# Variants of a minibinder against a nuclear transport factor 2 family protein

Target sequence: MKKFSSLILIALLFAACQNKEAKTADTGSADSTKYPYTIKNAQAWEMNNDSKNALTAMTLIKAFENLDTAGMSKILTDSVWFNLDGYKFKGTKTQFLNEIQTEFAKMSGFKIEMEDMESVINKDKSEEWVSLWYTQVSTTKDGKSDTVRLFNDIKLKDGKVSGLSEYAQHPMKK

Starting binder sequence: MFEDYDKLSPPSQVLYDYALSDPNPALAAFFEERLRAALFGDDSSPYGIAYAYGEAYLDYKDARRQ

This is the structural model for those sequences.
């Protein structure tokens, strides 16, 4: 009894409490699947409480709204990728912005209403992403307007945007 | 686990897991129901799957705020 004394019993009780809280906290990293192996390279991700990346991502979107390719250039890394519904790009920001300028020449403007945001980061900070939900009204030079709800996944690297995937609501079939 | 999970972008996978791990089981169940509803129809493409997730997660966030 004294050799495995009340200190050991107290530690086991605290371990049980800690285990109870850990179980309550739920290792929710998991998909619910119980794999028969430990996954060696599982990424550890968390919500990013620093607003810097969200601000940077929204600054890019604001520059786009204002037809401001110079402002976009300040936010983009030198090499970029874009996956926009039916359009895929990978190259330099200069090449991308030249293509954007061609599209801007067809437009009288954009109006964006930001609806929601999430920011995530992995624990070693090697990958940082921002998700944005917003409504965009686009108006062509002939005065035709189109309204679309957009969902963006935006990758950040070294405080700049390195890539963006965009998903637009298509006409729904019920 | 949602069968097309591996087709989601990294942030979407993270947020999917975050929503399913909500300590309020009614909110986690609501997210799953909204995702299933958004996938109804022709949603087998990576684009359709990503969009369906995005809609469901936004609905979950709105529900969580209330």
């Amino acid at each position: 009894m004294k050799k495995f004394s009340s200190l050991i019993l107290i530690a086991l009780l605290f371990a049980a409490c800690q285990n109870k809280e850990a179980k309550t906290a739920d290792t929710g990293s998991a998909d619910s699947t119980k794999y028969p192996y430990t996954i060696k390279n599982a990424q550890a991700w968390e919500m990013n409480n620093d607003s810097k990346n969200a601000l940077t991502a929204m600054t890019l979107i604001k520059a786009f709204e204002n037809l401001d390719t110079a402002g976009m250039s300040k936010i983009l890394t030198d090499s970029v990728w874009f996956n926009l519904d039916g359009y895929k790009f990978k190259g330099t920001k200069t090449q991308f912005l030249n293509e954007i300028q061609t599209e801007f020449a067809k437009m009288s403007g954009f109006k964006i209403e930001m609806e929601d945001m999430e920011s995530v980061i992995n624990k070693d900070k090697s990958e940082e992403w921002v998700s944005l939900w917003y409504t965009q009204v686009s108006t062509t030079k002939d005065g035709k307007s189109d309204t679309v709800r957009l969902f963006n996944d935006i990758k950040l690297k070294d405080g700049k945007v390195s890539g963006l995937s965009e998903y637009a609501q298509h006409p729904m079939k019920k | 686990m949602f069968e097309d999970y591996d087709k989601l972008s990294p942030p979407s996978q993270v947020l999917y897991d975050y929503a399913l791990s909500d300590p309020n089981p009614a909110l986690a169940a609501f997210f799953e129901e909204r995702l299933r509803a958004a996938l109804f129809g022709d949603d087998s493409s990576p684009y359709g799957i990503a969009y369906a997730y995005g809609e469901a997660y936004l609905d979950y966030k709105d529900a969580r705020r209330q």

The target is a nuclear transport factor 2 family protein from Sphingobacteriaceae, possibly a single domain of it, and the binder is a helical miniprotein of 66 residues. All structures and binding effects described here are computed, and none has been measured.

The site lies mostly on the target's strands. Binder helix 1 covers a hydrophobic patch formed by target W45, M47, V120 and W129, with target D153 beside the start of the helix. Binder helix 3 runs across the target's aromatic Y167, F151 and W133 and ends at an acidic pair, target D116 and E118. Every edit is in the binder, and each variant is compared with the running best, initially the starting design.

## Helix 3 at the acidic pair and target W133

K61R is predicted to bind far worse than the starting design. Binder K61, late in helix 3, forms salt bridges with target D116 and E118 and donates a hydrogen bond to the backbone of target M117. With arginine, the binder cannot be placed reliably, so there are no new contacts to read. The positive charge is retained, which suggests a problem of geometry: a broad, flat guanidinium group may not fit where the compact tip of lysine reaches these partners together.

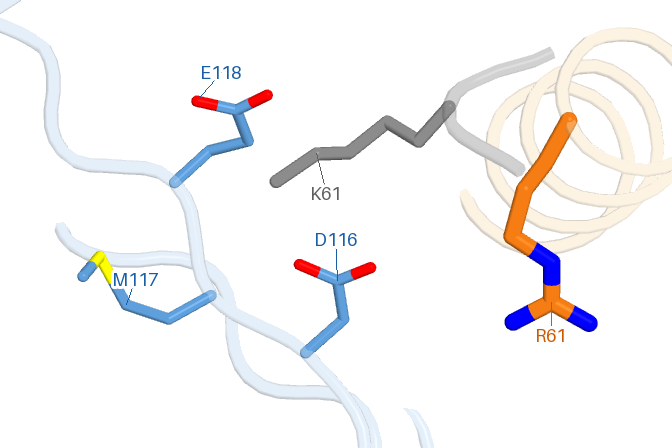
K61R, with the old side chain in gray, the new one in orange, and target D116, M117 and E118 in blue. Dashes in these pictures mark polar contacts in a single prediction; the text goes by what most predictions agree on, which may be fewer bonds.

With G54D, predicted affinity falls steeply. Binder G54 sits in the middle of helix 3, where its backbone hydrogen-bonds to target W133, and the aspartate variant has no dependable bound structure. Glycine usually costs a helix some stability, but it allows a very close approach to another surface. Aspartate probably obstructs that approach while pushing a charge against aromatic rings.

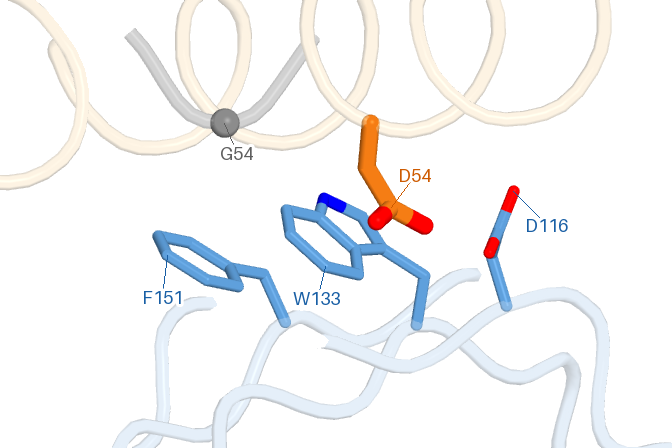
G54D beside target D116, W133 and F151.

## Helix 1 on the hydrophobic patch

Y18L is predicted to be strongly deleterious. The ring of binder Y18, on helix 1, rests against target M47, whereas the leucine variant settles into no convincing position. Methionine pairs well with aromatic rings through its polarizable sulfur. Leucine is hydrophobic too, but it may lack the reach and flat face that this contact uses.

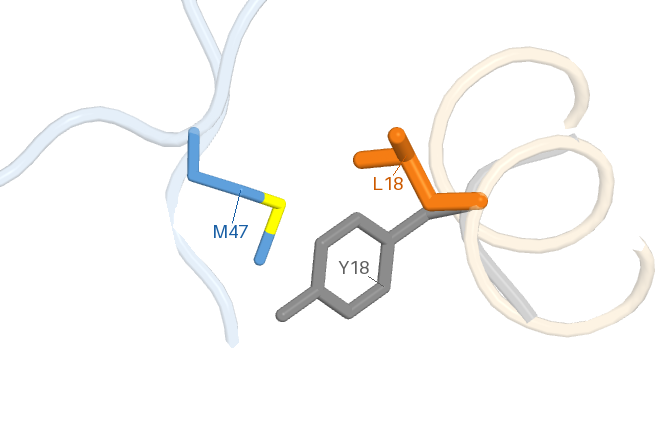
Y18L next to target M47.

The pair P11T+S21T is predicted to bind much worse. Binder P11, near the start of helix 1, fits against target W129 and D153, while binder S21, at the other end, only grazes target D26. The modelled complex becomes too uncertain to show what either threonine does. The proline is the likelier source of the loss, given its closer involvement, but this variant does not separate the edits.

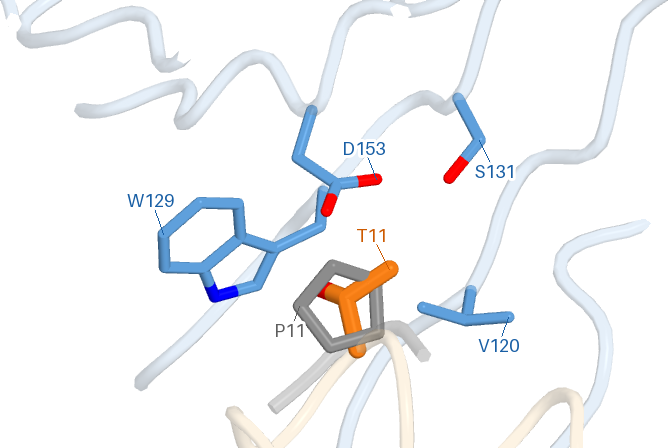
P11T among target V120, W129, S131 and D153.

P11V, made alone, also brings a large fall in predicted affinity. Valine is nonpolar and close to proline in size, yet it yields no trustworthy replacement for the packing against target W129 and D153. Hydrophobicity therefore seems insufficient. Proline restrains the backbone and suits the first turn of a helix, while valine branches close to the backbone and presents a different shape.

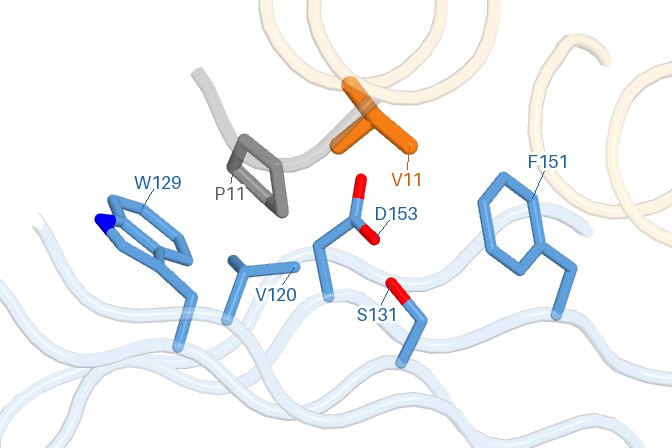
P11V with target V120, W129, F151 and D153 around it.

P11L is likewise predicted to be highly deleterious. Leucine is comfortable in helices and lacks the beta branching of threonine and valine, but the binder again loses its defined seat against target W129 and D153. Branching alone cannot explain the series. A reading that fits all these replacements is that the compact, rigid proline ring itself matters.

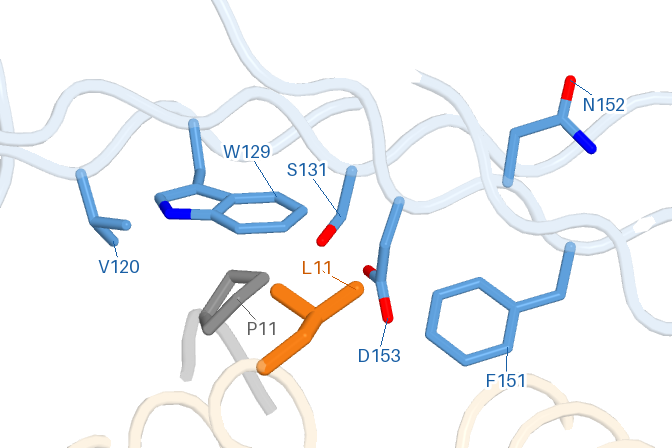
P11L near target V120, W129, F151 and D153.

## The middle of helix 3

G54W is predicted to bind far worse than the running best, which is still the starting design. Tryptophan could in principle stack with the target's aromatic residues, but no credible complex emerges to replace the one in which the G54 backbone bonds to target W133. A small charged residue and a large aromatic one now give the same result, which points to a lack of room at this position.

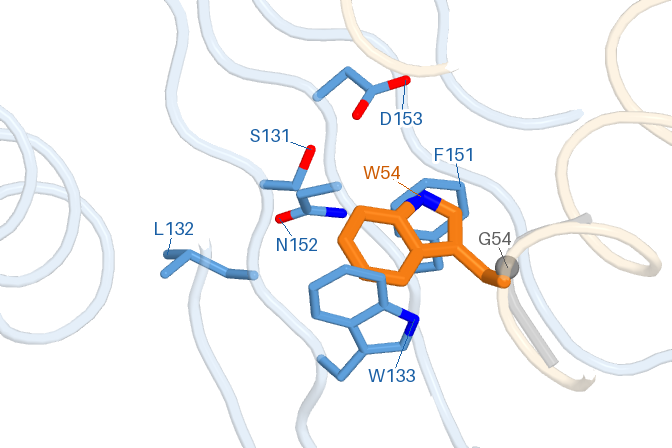
G54W alongside target S131, W133, F151 and D153.

Predicted affinity drops sharply with L58R. Binder L58, one turn beyond G54, lies against target W133 and D116. Although arginine could pair with that aspartate, the variant's placement is unresolved. The likely cost is the loss of leucine's snug nonpolar cover over the tryptophan, for which a nearby opposite charge need not compensate.

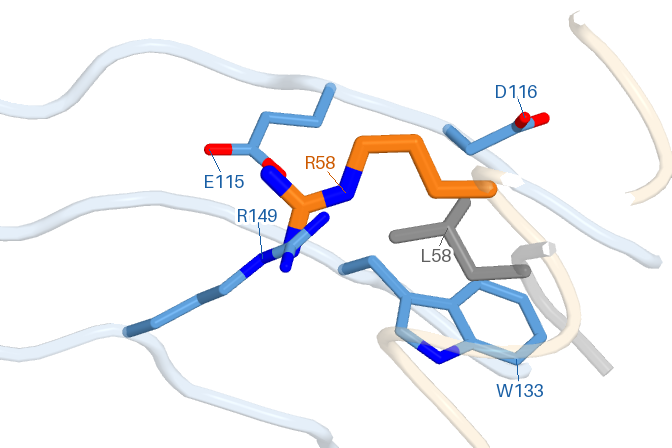
L58R with target E115, D116, W133 and R149.

## Both helices around target E118

P11I+L15R is predicted to be severely deleterious. On helix 1, binder P11 meets target W129 and D153, and binder L15 nestles among target M47, E118 and V120. Neither new side chain can be located with confidence. Arginine brings charge into a largely nonpolar spot, albeit one bordered by a glutamate. Since other replacements of P11 are damaging by themselves, however, the effect of L15R remains unknown.

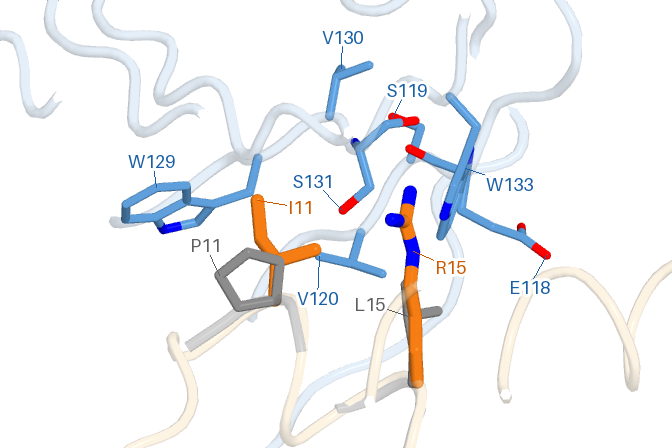
P11I+L15R facing target E118, V120, W129 and W133.

K61N is predicted to bind much worse. Asparagine is neutral and shorter than lysine, so it cannot form the salt bridges to target D116 and E118 and probably cannot reach the backbone of target M117. No reliable binding arrangement remains. Taken with K61R, this suggests that the position needs lysine's particular combination of charge, length and shape.

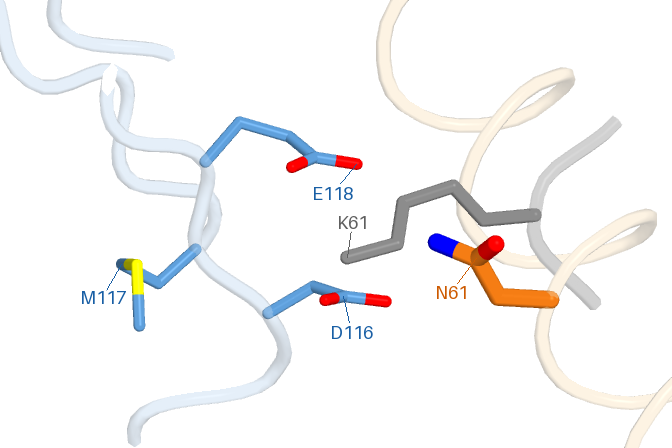
K61N opposite target D116, M117 and E118.

## The loop before helix 3 and the binder's periphery

D42Y is predicted to bind better and becomes the running best. Binder D42, in the loop before helix 3, has no persistent contact with the target. Tyrosine hydrogen-bonds to target Q169 and lies along the target loop at Q169, H170 and P171. The binder also shifts, bringing its Y47 against target G86. The gain plausibly comes from extending the interface, with the ring supplying packing surface and the hydroxyl suiting a polar, exposed edge.

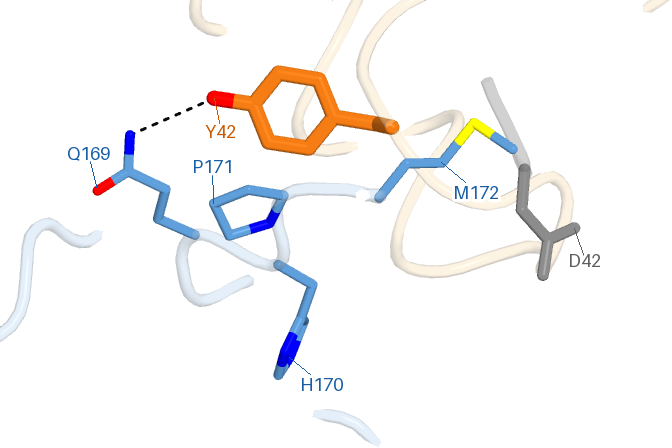
D42Y by target Q169, H170, P171 and M172.

Adding F2I+L20F to the D42Y design lowers predicted affinity, and neither edit is kept. Binder position 2, in the N-terminal loop, and position 20, in helix 1, make no lasting contact with the target before or after the change. The contacts do not explain this result. An effect on the binder's own packing is possible, but it cannot be assigned to either edit.

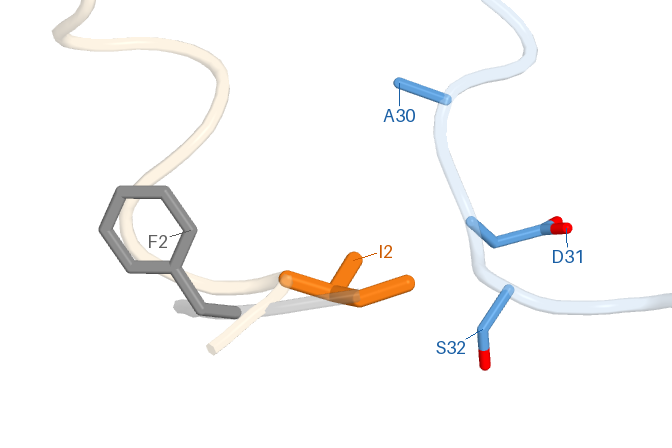
F2I with target A30, D31 and S32.

## Helix 3 over target W133

L58N is predicted to be strongly deleterious relative to the D42Y design. Leucine's contacts with target W133 and D116 give way to a complex too uncertain to interpret. Asparagine is roughly similar in size but polar, and it is less favorable in a helix. Because arginine fares badly here as well, the simplest inference is that the target tryptophan needs a nonpolar neighbor.

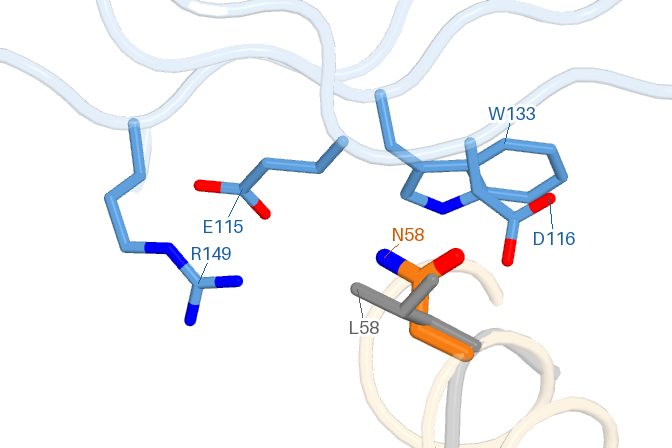
L58N amid target E115, D116, W133 and R149.

Y57V causes a steep fall in predicted affinity. Binder Y57 does two jobs on helix 3, hydrogen-bonding to target E118 and packing against both that residue and target W133. The valine variant has no well-defined position on the target. With neither a hydroxyl nor the reach of a ring, valine probably gives up both roles, and their separate importance cannot be judged.

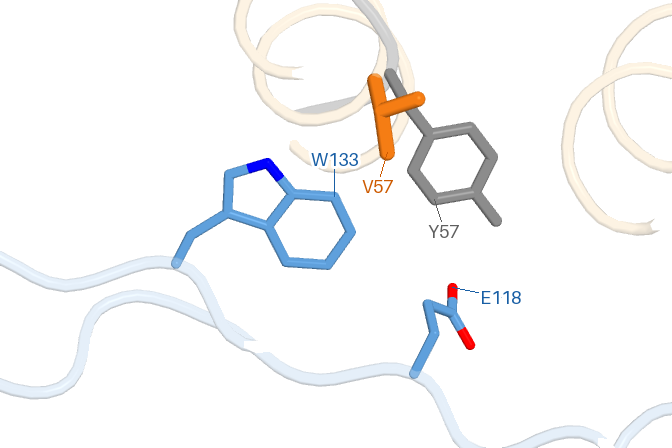
Y57V next to target E118 and W133.

## The entrance to helix 1

The S9K variant is predicted to bind far worse. Binder S9, in the loop just before helix 1, hydrogen-bonds to target D153. Lysine offers a complementary charge, yet leaves the binder without a reliable docking position. Serine bonds at short range, so a long side chain may overshoot the aspartate or crowd the junction. Serine also often caps the start of a helix, a role lysine fills poorly.

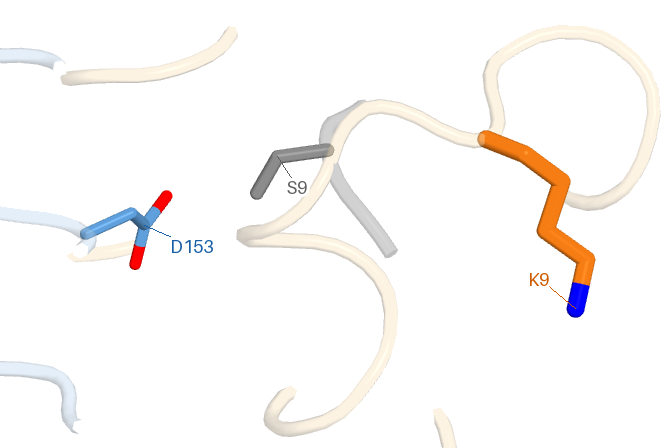
S9K beside target D153.

## The start of helix 3 at target Y167

A50N is predicted to be beneficial and joins D42Y in the running best. Binder position 50 leans on target Y167 both as alanine and as asparagine, but the binder shifts with the larger residue. Binder D43 now touches target H170 and forms a backbone-to-backbone hydrogen bond with it, while binder Y47 regains a contact with H170 seen in the starting design. Asparagine shows no hydrogen bond of its own to the target, so the benefit may be indirect, through better seating of the neighboring loop.

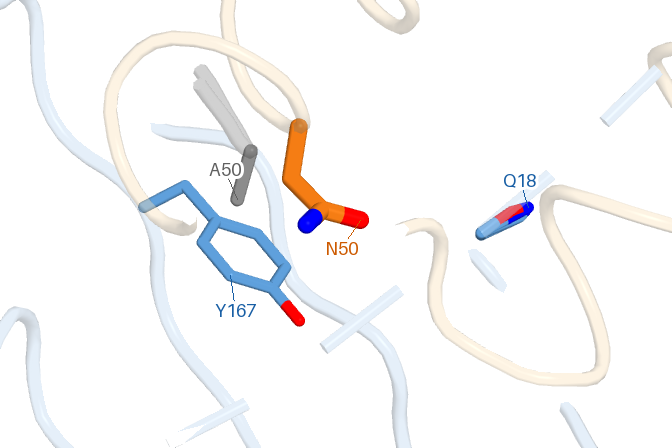
A50N with target Q18 and Y167.

With F40A+Y47S, predicted affinity rises, and both edits are carried forward. Binder position 40, in helix 2, only brushes target M172 as either residue. On helix 3, binder Y47 hydrogen-bonds to target N83 and contacts target N83, D85, G86, Y167 and H170. Serine keeps the contacts with target D85 and Y167 and makes its hydrogen bonds to D85 and the backbone of target A168.

Farther away, binder S9 gains packing against target D153, and binder S12 recovers its hydrogen bond to that residue. A small polar side chain at position 47 may let the whole binder settle more favorably, although neither edit is tested alone and so neither can take the credit.

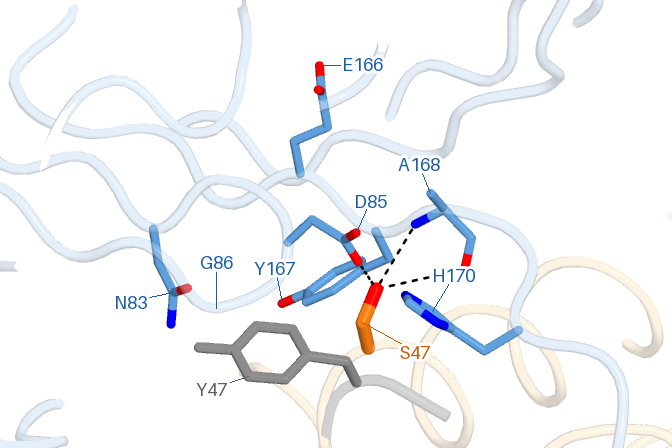
Y47S among target N83, D85, Y167, A168 and H170.

## The whole interface

The best design overall carries F40A+D42Y+Y47S+A50N. It is predicted to bind far better than the starting design, and its interface is modelled with confidence.

Final binder sequence: MFEDYDKLSPPSQVLYDYALSDPNPALAAFFEERLRAALAGYDSSPSGINYAYGEAYLDYKDARRQ

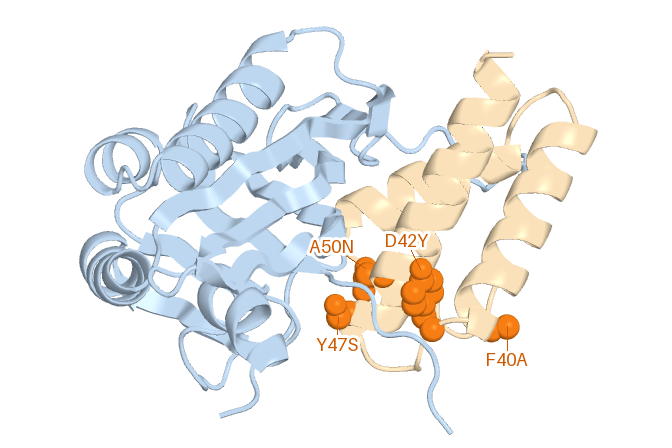
The final complex, with the target in pale blue, the binder in pale orange, and the side chains that differ from the start as orange spheres.

Along binder helix 3, the predictions favor a close fit around target W133: glycine at 54 to leave room, tyrosine at 57 to pack and bond to target E118, and nonpolar leucine at 58. At binder position 61 they favor lysine for the target's acidic pair, over both arginine and asparagine.

Around binder helix 1, they favor a short hydrogen-bonding serine at 9, proline at 11 against target W129, and an aromatic tyrosine at 18 against target M47. Binder V14 and L15 cover the rest of the hydrophobic patch, though neither is varied alone.

The predicted gains lie around the target's stretch from Y167 to M172. Here the favored binder has tyrosine at 42, asparagine at 50 and, as a pair, alanine at 40 with serine at 47, while its loop backbone hydrogen-bonds to the target's. The predictions argue against adding bulk at binder position 54, making 58 polar, trimming the rings at 18 and 57, replacing the proline at 11, or introducing a long positive side chain merely because a target carboxylate is near.